The target was a tail assembly chaperone.

Target sequence: MGAAEFKLTAPIKRGEDTIEVLELREPTAKDIKVLGFPITGEKRVDAAVVYDYIERLAAIPPSTVDQISASDFIGLMALVLGFFGGAPE

Starting nanobody, numbered sequentially along the chain: QVQLQESGGGLVQAGGSLRLSCAASGSIEDIILLGWYRQAPGKQRELVAVIFGGNLLYADSVKGRFTISRDNAKNTVYLQMDSLRPEDTAVYYCNAITADGYAWAYWGQGTQVTVSS

Predicted structure:
């Protein structure tokens, strides 16, 4: 799966710019080394790790990530989980 | 805890259609996202389509051909797959994310979709 786009239902701001679409690049081995995996052994989704992936893959600062609505964050969580495929264990 | 039961997979010729169903049971009040992922042989699992709140998200590769819908009365999510291509061949997994103290991902057992040329 390559890069992915996510249209925000609630636009956010980075400085003077309004962001309506986030573009997330595909993660690399370096990203995994730095951040780890967003799902741990008992199927728990680590929202903090998902947050960190959004920051890193969309190349936006934490002050911008903080503005993402809870609803949009749920959709982004699903998108991030898609990068870490494999049959459920 | 959420249990997911998939159905509707099978073999179909290219250009054909299939409709997948996934019935959710258990702590369904906690579900915040419901949808479908797929995994082709030798590839990573990828998002196909999800519903979260009043919003939909589709993978670019399926936009315009696949439609996700939900029947709240039956706690069932559907994936209508039209204009199927051999590249759509995969095991399709139903997915739910719940919020109950933490976020939890639940997966069905998968249903095989095979699209022949």
């Amino acid at each position: 799966m390559g890069a992915a786009e996510f249209k925000l239902t609630a636009p956010i701001k980075r400085g003077e710019d309004t962001i309506e679409v986030l573009e997330l690049r595909e993660p690399t081995a370096k990203d995994i080394k730095v951040l780890g995996f967003p799902i741990t052994g008992e199927k728990r989704v680590d929202a903090a790790v998902v947050y960190d992936y959004i920051e890193r893959l969309a190349a936006i600062p934490p002050s911008t990530v903080d503005q993402i609505s809870a609803s949009d964050f749920i959709g982004l969580m699903a998108l991030v989980l898609g990068f870490f495929g494999g049959a459920p264990e | 805890q959420v249990q997911l039961q998939e159905s509707g997979g099978g073999l179909v010729q290219a250009g054909g259609s299939l409709r997948l169903s996934c019935a959710a049971s258990g702590s369904i009040e906690d579900i915040i996202l419901l949808g479908w992922y797929r995994q082709a042989p030798g590839k990573q699992r990828e998002l196909v389509a999800v519903i979260f709140g009043g919003n939909l998200l589709y993978a670019d590769s399926v936009k315009g051909r696949f439609t996700i819908s939900r029947d709240n009365a039956k706690n069932t999510v559907y994936l209508q797959m039209d204009s199927l291509r051999p590249e759509d061949t995969a095991v399709y997994y139903c997915n739910a994310i719940t919020a109950d103290g933490y976020a939890w991902a639940y997966w069905g057992q998968g249903t095989q979709v095979t699209v022949s040329s």

All structures and changes in binding described here were computed, and none was checked by experiment.

The first trial made the replacement F52Y in the binder's CDR2, where the phenylalanine lay against target F6, S71 and G75. Its predicted effect on binding was favorable, and the variant became the working design. Y52 kept S71 and G75 and exchanged F6 for I74. Tyrosine preserves the flat ring, which probably suits the exposed helix surface at a glycine, while adding a polar tip.

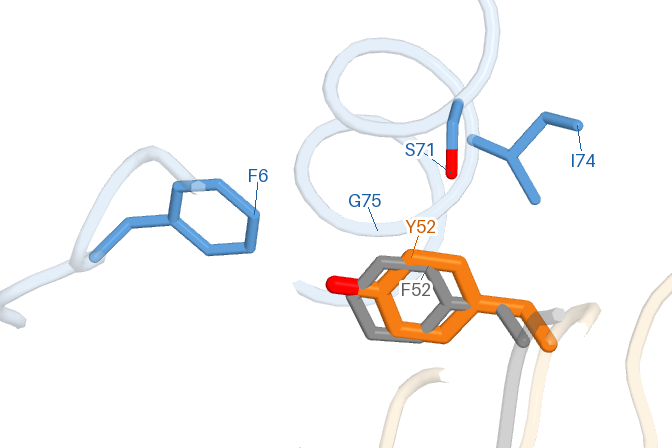
F52Y beside target F6, S71, I74 and G75, with the old side chain gray, the new one orange and target residues blue. Here and below, any dashes link polar atoms that lie close in one sampled model; only those that persist from model to model count as bonds in the text.

Next came A103I and A105M in CDR3. A103 touched target V45 and M77, and the alanines made backbone hydrogen bonds to target V45 and K43, respectively. Predicted binding was enhanced, and both were carried forward. The backbone bonds persisted, I103 kept the same partners, and M105 reached target L81, although binder V50 eased away from target A78. Larger hydrophobic side chains probably filled space the alanines had left, but neither can be credited alone.

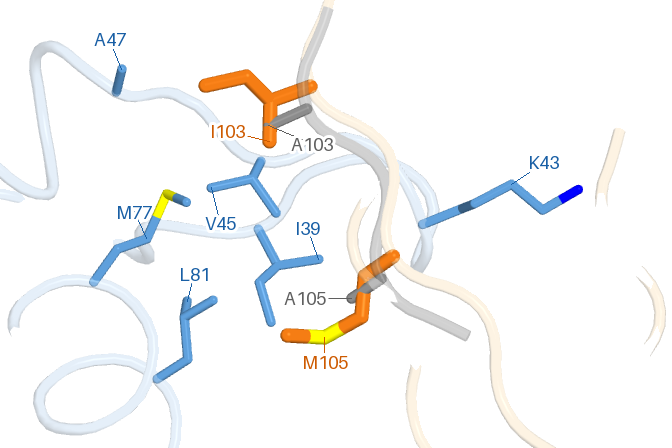
A103I and A105M among target I39, K43, V45, M77 and L81.

Y102E replaced a CDR3 tyrosine that rested against target R44. The computed affinity showed essentially no change, so the working design kept Y102. The glutamate formed a salt bridge with R44, which may have been worth about as much as the ring contact it displaced.

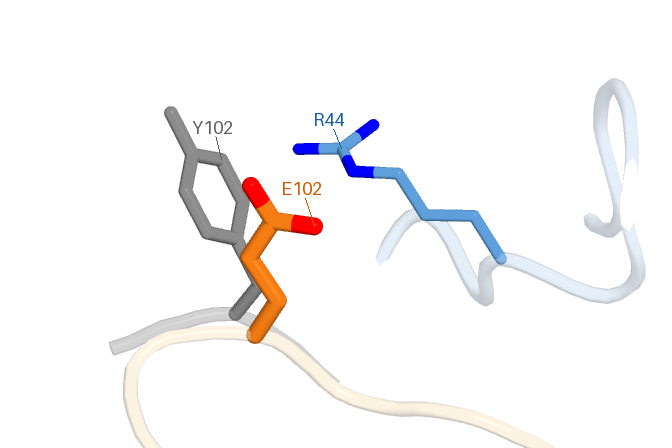
Y102E next to target R44.

The following trial combined L57D, Y102W and W104L. Binder L57 touched target F6, Y102 touched R44, and W104 lay along K43 and R44. Modelled in the complex, the variant seemed a weaker binder and was set aside. Each position kept its partners, while framework L47 lost target A78. Placing a charged aspartate against phenylalanine was a plausible cost, though it was not tested separately.

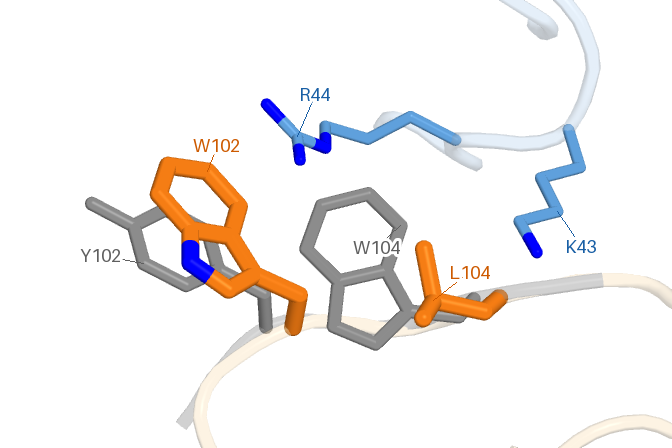
W104L and Y102W alongside target K43 and R44.

V50A, Y52F and Y106W were evaluated together. In the working design, V50 grazed target A78, Y52 covered S71, I74 and G75, and Y106 leaned on K43. The prediction was unfavorable. A50 had no stable contact and W106 only brushed K43, while F52 held the tyrosine's partners and regained target F6. The result agreed with the earlier preference for tyrosine, but the thinner contacts at 50 and 106 could also have mattered.

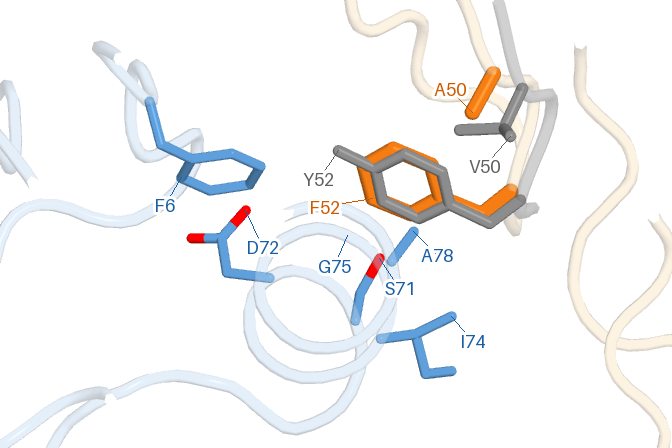
Y52F and V50A near target F6, S71, I74, G75 and A78.

Y52N was then examined alone, replacing the ring over target S71, I74 and G75. Predicted binding was greatly diminished, and the binder could not be placed reliably on the target. A short polar amide presumably could not supply the broad surface that an aromatic ring laid over this helix.

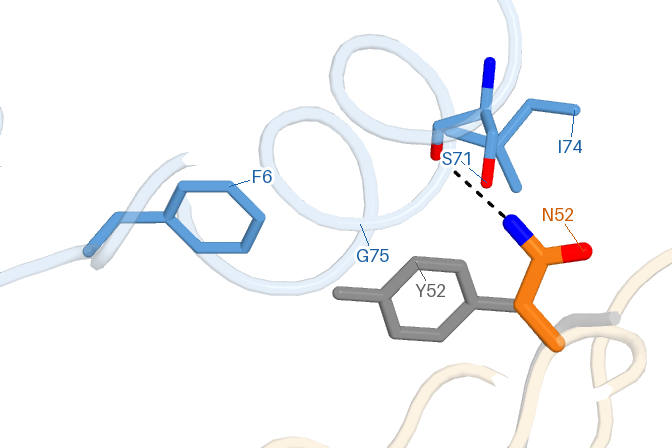
Y52N with target F6, S71, I74 and G75.

Another trial joined I32F, I103L and Y106W. I32 in CDR1 contacted target I74, I103 sat against V45 and M77, and Y106 met K43. The calculation gave a loss in affinity, and the working design stood. All those contacts survived, and F32 added target M77, but neighboring binder L33 lost I74. The bulkier ring or leucine's different branching may have disturbed the fit, though the contacts did not settle the cause.

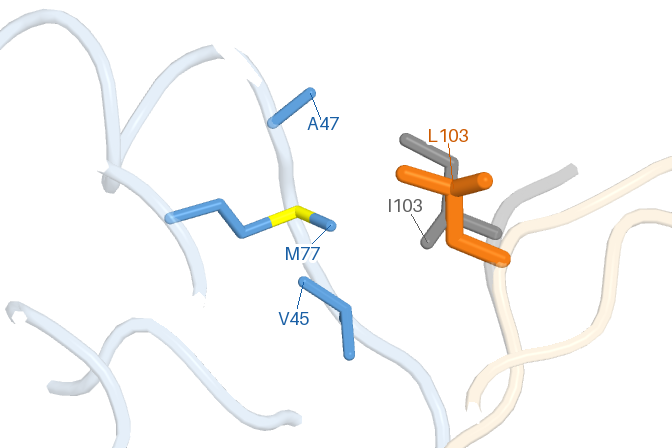
I103L against target V45, A47 and M77.

I103D changed the isoleucine that nestled against target V45 and M77 and paired its backbone with V45. In the model this appeared a far weaker binder, with no dependable bound arrangement. Burying a carboxylate among hydrophobic side chains strips away its water without offering a compensating charge, which was the likely penalty.

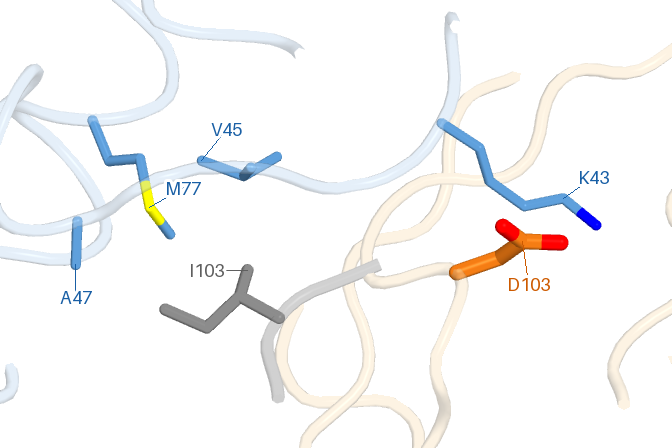
I103D laid onto the working design's pose, with target K43, V45, A47 and M77.

L33F and Y52K both altered residues facing one target helix, where L33 touched I74 and Y52 touched S71, I74 and G75. The computed verdict was strongly unfavorable, and no trustworthy complex emerged. Trading the ring at 52 for a flexible, charged chain was a likely cause given Y52N, although crowding by F33 could have contributed.

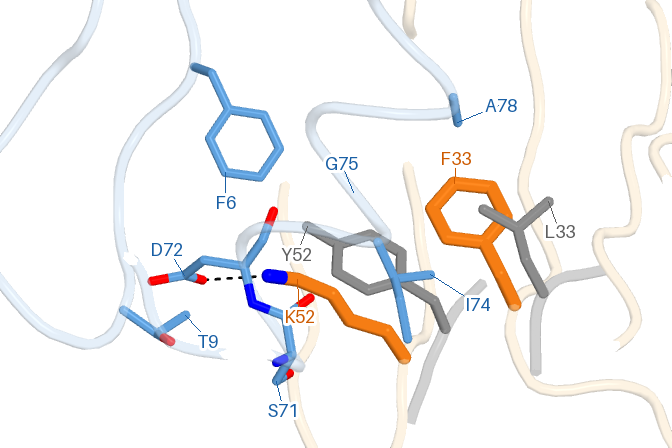
Y52K and L33F near target F6, S71, I74, G75 and A78.

N55Q, I103V and Y106F came next. Binder N55 hydrogen-bonded to target S71, I103 contacted V45 and M77, and Y106 contacted K43. Binding was predicted to diminish. Q55 lost the hydrogen bond and lay against target T9 instead, while V103 and F106 kept their partners. The longer amide probably no longer lined up with S71, and valine may have filled its site less fully.

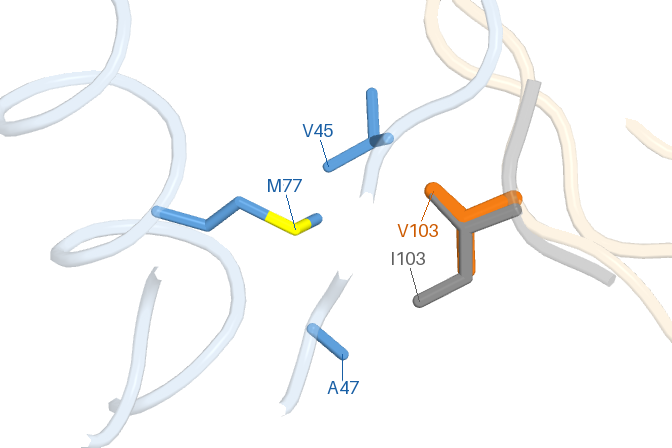
I103V facing target V45, A47 and M77.

I103V was also paired with Y106K, again changing the residues that met target V45 and M77 and target K43, respectively. This variant showed a loss in predicted affinity and was not kept. V103 retained its contacts, but K106 made no lasting one, and binder W107 now touched K43. Repulsion between the lysines was plausible, though the smaller valine could have shared the blame.

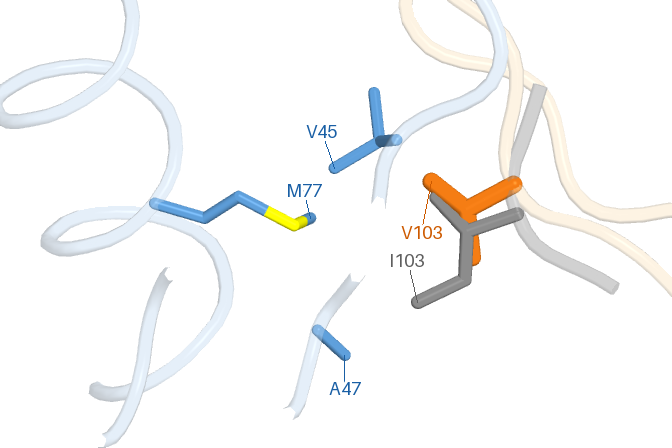
I103V with target V45, A47 and M77 around it.

V50T and W104L changed a valine at the edge of target A78 and a tryptophan lying along target K43 and R44. The modelled variant seemed a stronger binder and became the working design. Both new residues had much the same contacts as before, and the differences lay in the framework. Binder Y37 gained target G85 and G86, and binder R45 hydrogen-bonded to the G85 backbone, while Y37 and L47 let go of A78. This resettling may have helped, but it could not be traced to either replacement.

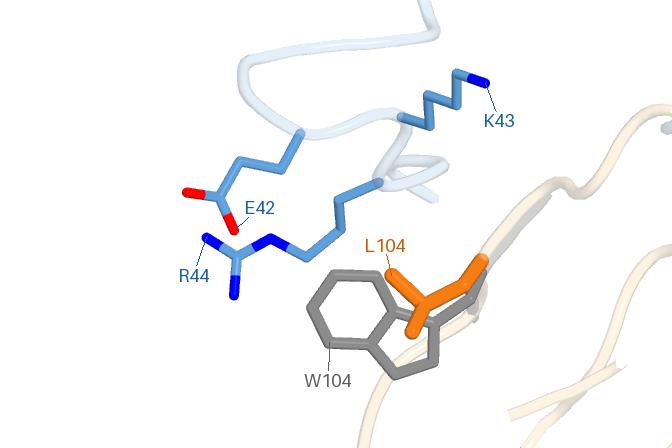
W104L beside target E42, K43 and R44.

On that background, T50V, L56T and Y102E were evaluated. T50 skimmed target A78, L56 had no consistent target contact, and Y102 rested on target R44. The prediction was favorable, and all three entered the working design. The restored V50 sat more firmly on A78 as binder L33 left it, T56 stayed off the target, and E102 formed a salt bridge with R44. Since Y102E alone had been neutral earlier, the gain may have come from the other replacements or from the combination.

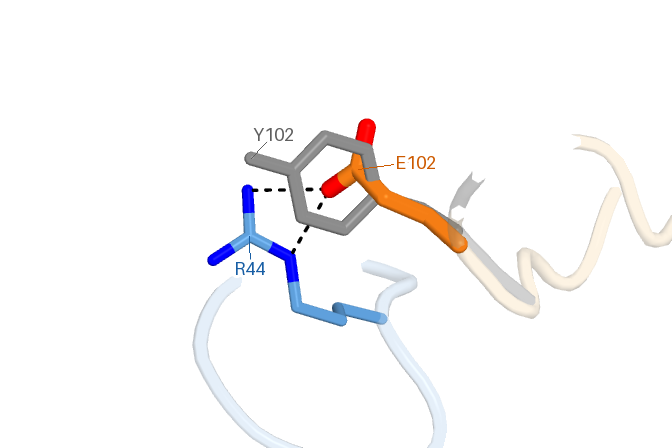
Y102E alongside target R44.

The next trial made N55G, A99D and M105L. Binder N55 hydrogen-bonded to target S71, A99 had no regular partner, and M105 lay among target I39, V45, L81 and G86. Expected binding was reduced. G55 lost S71 and D99 found no partner, while L105 kept the backbone bond to target K43 and most of the packing but no longer reached G86. The missing S71 bond, a looser CDR2 or leucine's shorter reach could each have been responsible.

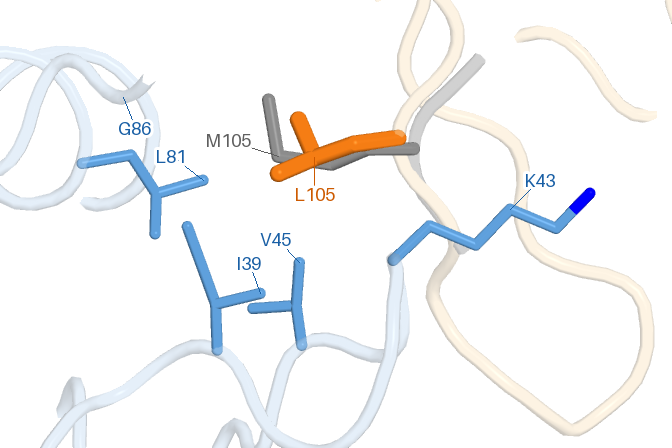
M105L among target I39, K43, V45, L81 and G86.

Y52I and L104E replaced the ring over target I74 and G75 and the leucine along target K43 and R44. The result was a large loss in computed affinity. Yet I52 kept both partners, and E104 made salt bridges to K43 and R44, so the local contacts did not explain the drop. Binder Y37 lost target G85 and G86, and binder R45 lost its hydrogen bond to G85. Removal of the ring at 52 was again a reasonable suspect.

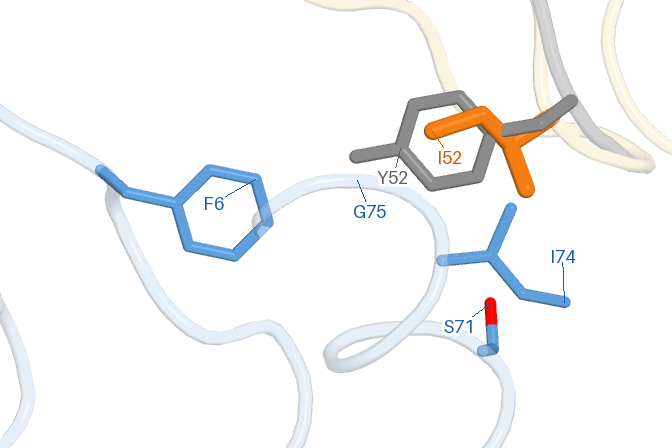
Y52I near target F6, S71, I74 and G75.

V50I and M105F enlarged the valine on target A78 and the methionine among target I39, V45, L81 and G86. In the modelled complex, the variant looked like a weaker binder. I50 still met A78. F105 kept its backbone bond, L81 and G86, and added target A87, but lost I39 and V45. A rigid ring perhaps could not follow the recess as flexible methionine did.

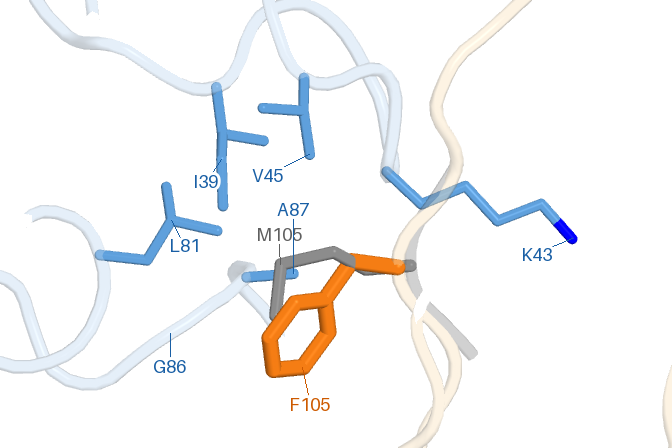
M105F with target I39, K43, V45, L81, G86 and A87.

Y106P replaced a tyrosine that by then made only glancing contact with target K43. Its predicted effect was strongly unfavorable. P106 had no stable contact, the binder shifted on the target, E102 lost its salt bridge to target R44, and Y37 left target G85 and G86. Proline restricts the backbone and lacks an amide hydrogen, so it probably distorted the adjoining CDR3 stretch that paired with the target.

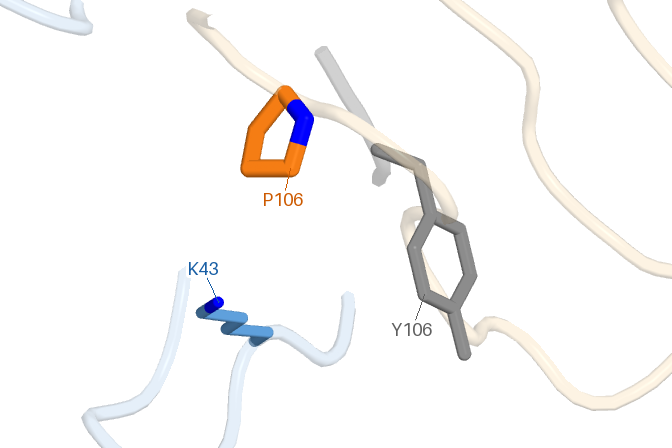
Y106P near target K43, with the old binder laid onto the new pose.

I32G removed the CDR1 side chain that lay against target I74. Predicted binding was sharply diminished. G32 scarcely reached I74, and contacts rearranged elsewhere, with binder V50 losing target A78 and Y37 moving from G85 and G86 to the A78 backbone. Lost hydrophobic contact and a more flexible loop were both likely costs.

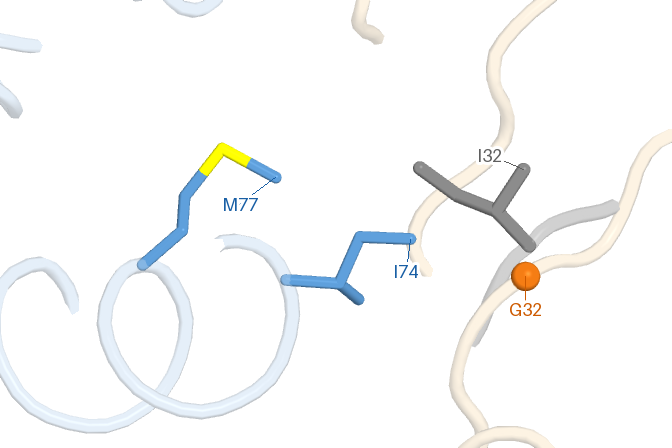
I32G beside target I74 and M77.

The best design overall was therefore the one carrying F52Y, L56T, Y102E, A103I, W104L and A105M. It was predicted to bind far better than the starting nanobody, and its interface was modelled with confidence.

Final sequence: QVQLQESGGGLVQAGGSLRLSCAASGSIEDIILLGWYRQAPGKQRELVAVIYGGNTLYADSVKGRFTISRDNAKNTVYLQMDSLRPEDTAVYYCNAITADGEILMYWGQGTQVTVSS

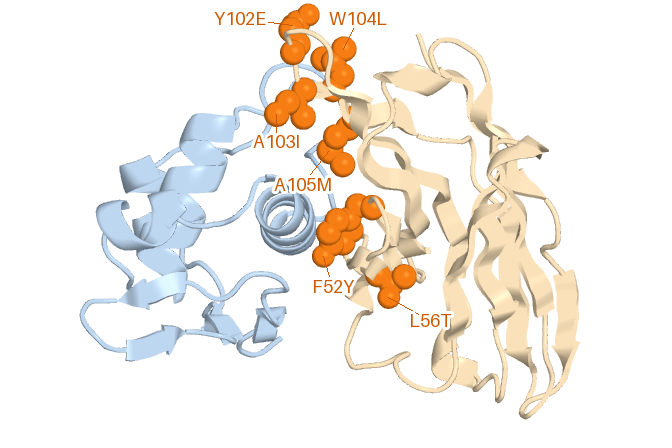
The whole final complex, with the target pale blue, the binder pale orange and side chains that differ from the start as orange spheres.

Overall, the predictions favored a binder that covered the target helix around I74, G75, M77 and A78 with mostly hydrophobic side chains. That meant an aromatic ring at binder position 52, preferably tyrosine, and isoleucine at 32, with L33, V50 and I97 alongside and N55 hydrogen-bonding to target S71. In CDR3 they favored backbone pairing with target K43 and V45, supported by isoleucine at 103 and flexible methionine at 105. Binder L104 and E102 were accommodated beside target K43 and R44, while framework Y37 and R45 held the target's C-terminal stretch.

The predictions argued most clearly against losing the ring at 52, or placing aspartate at 103, glycine at 32 or proline at 106. Leucine or valine at 103 and leucine or phenylalanine at 105 also fared worse, although they were tried only alongside other replacements. A new salt bridge to target K43 or R44 was no assurance of better predicted binding.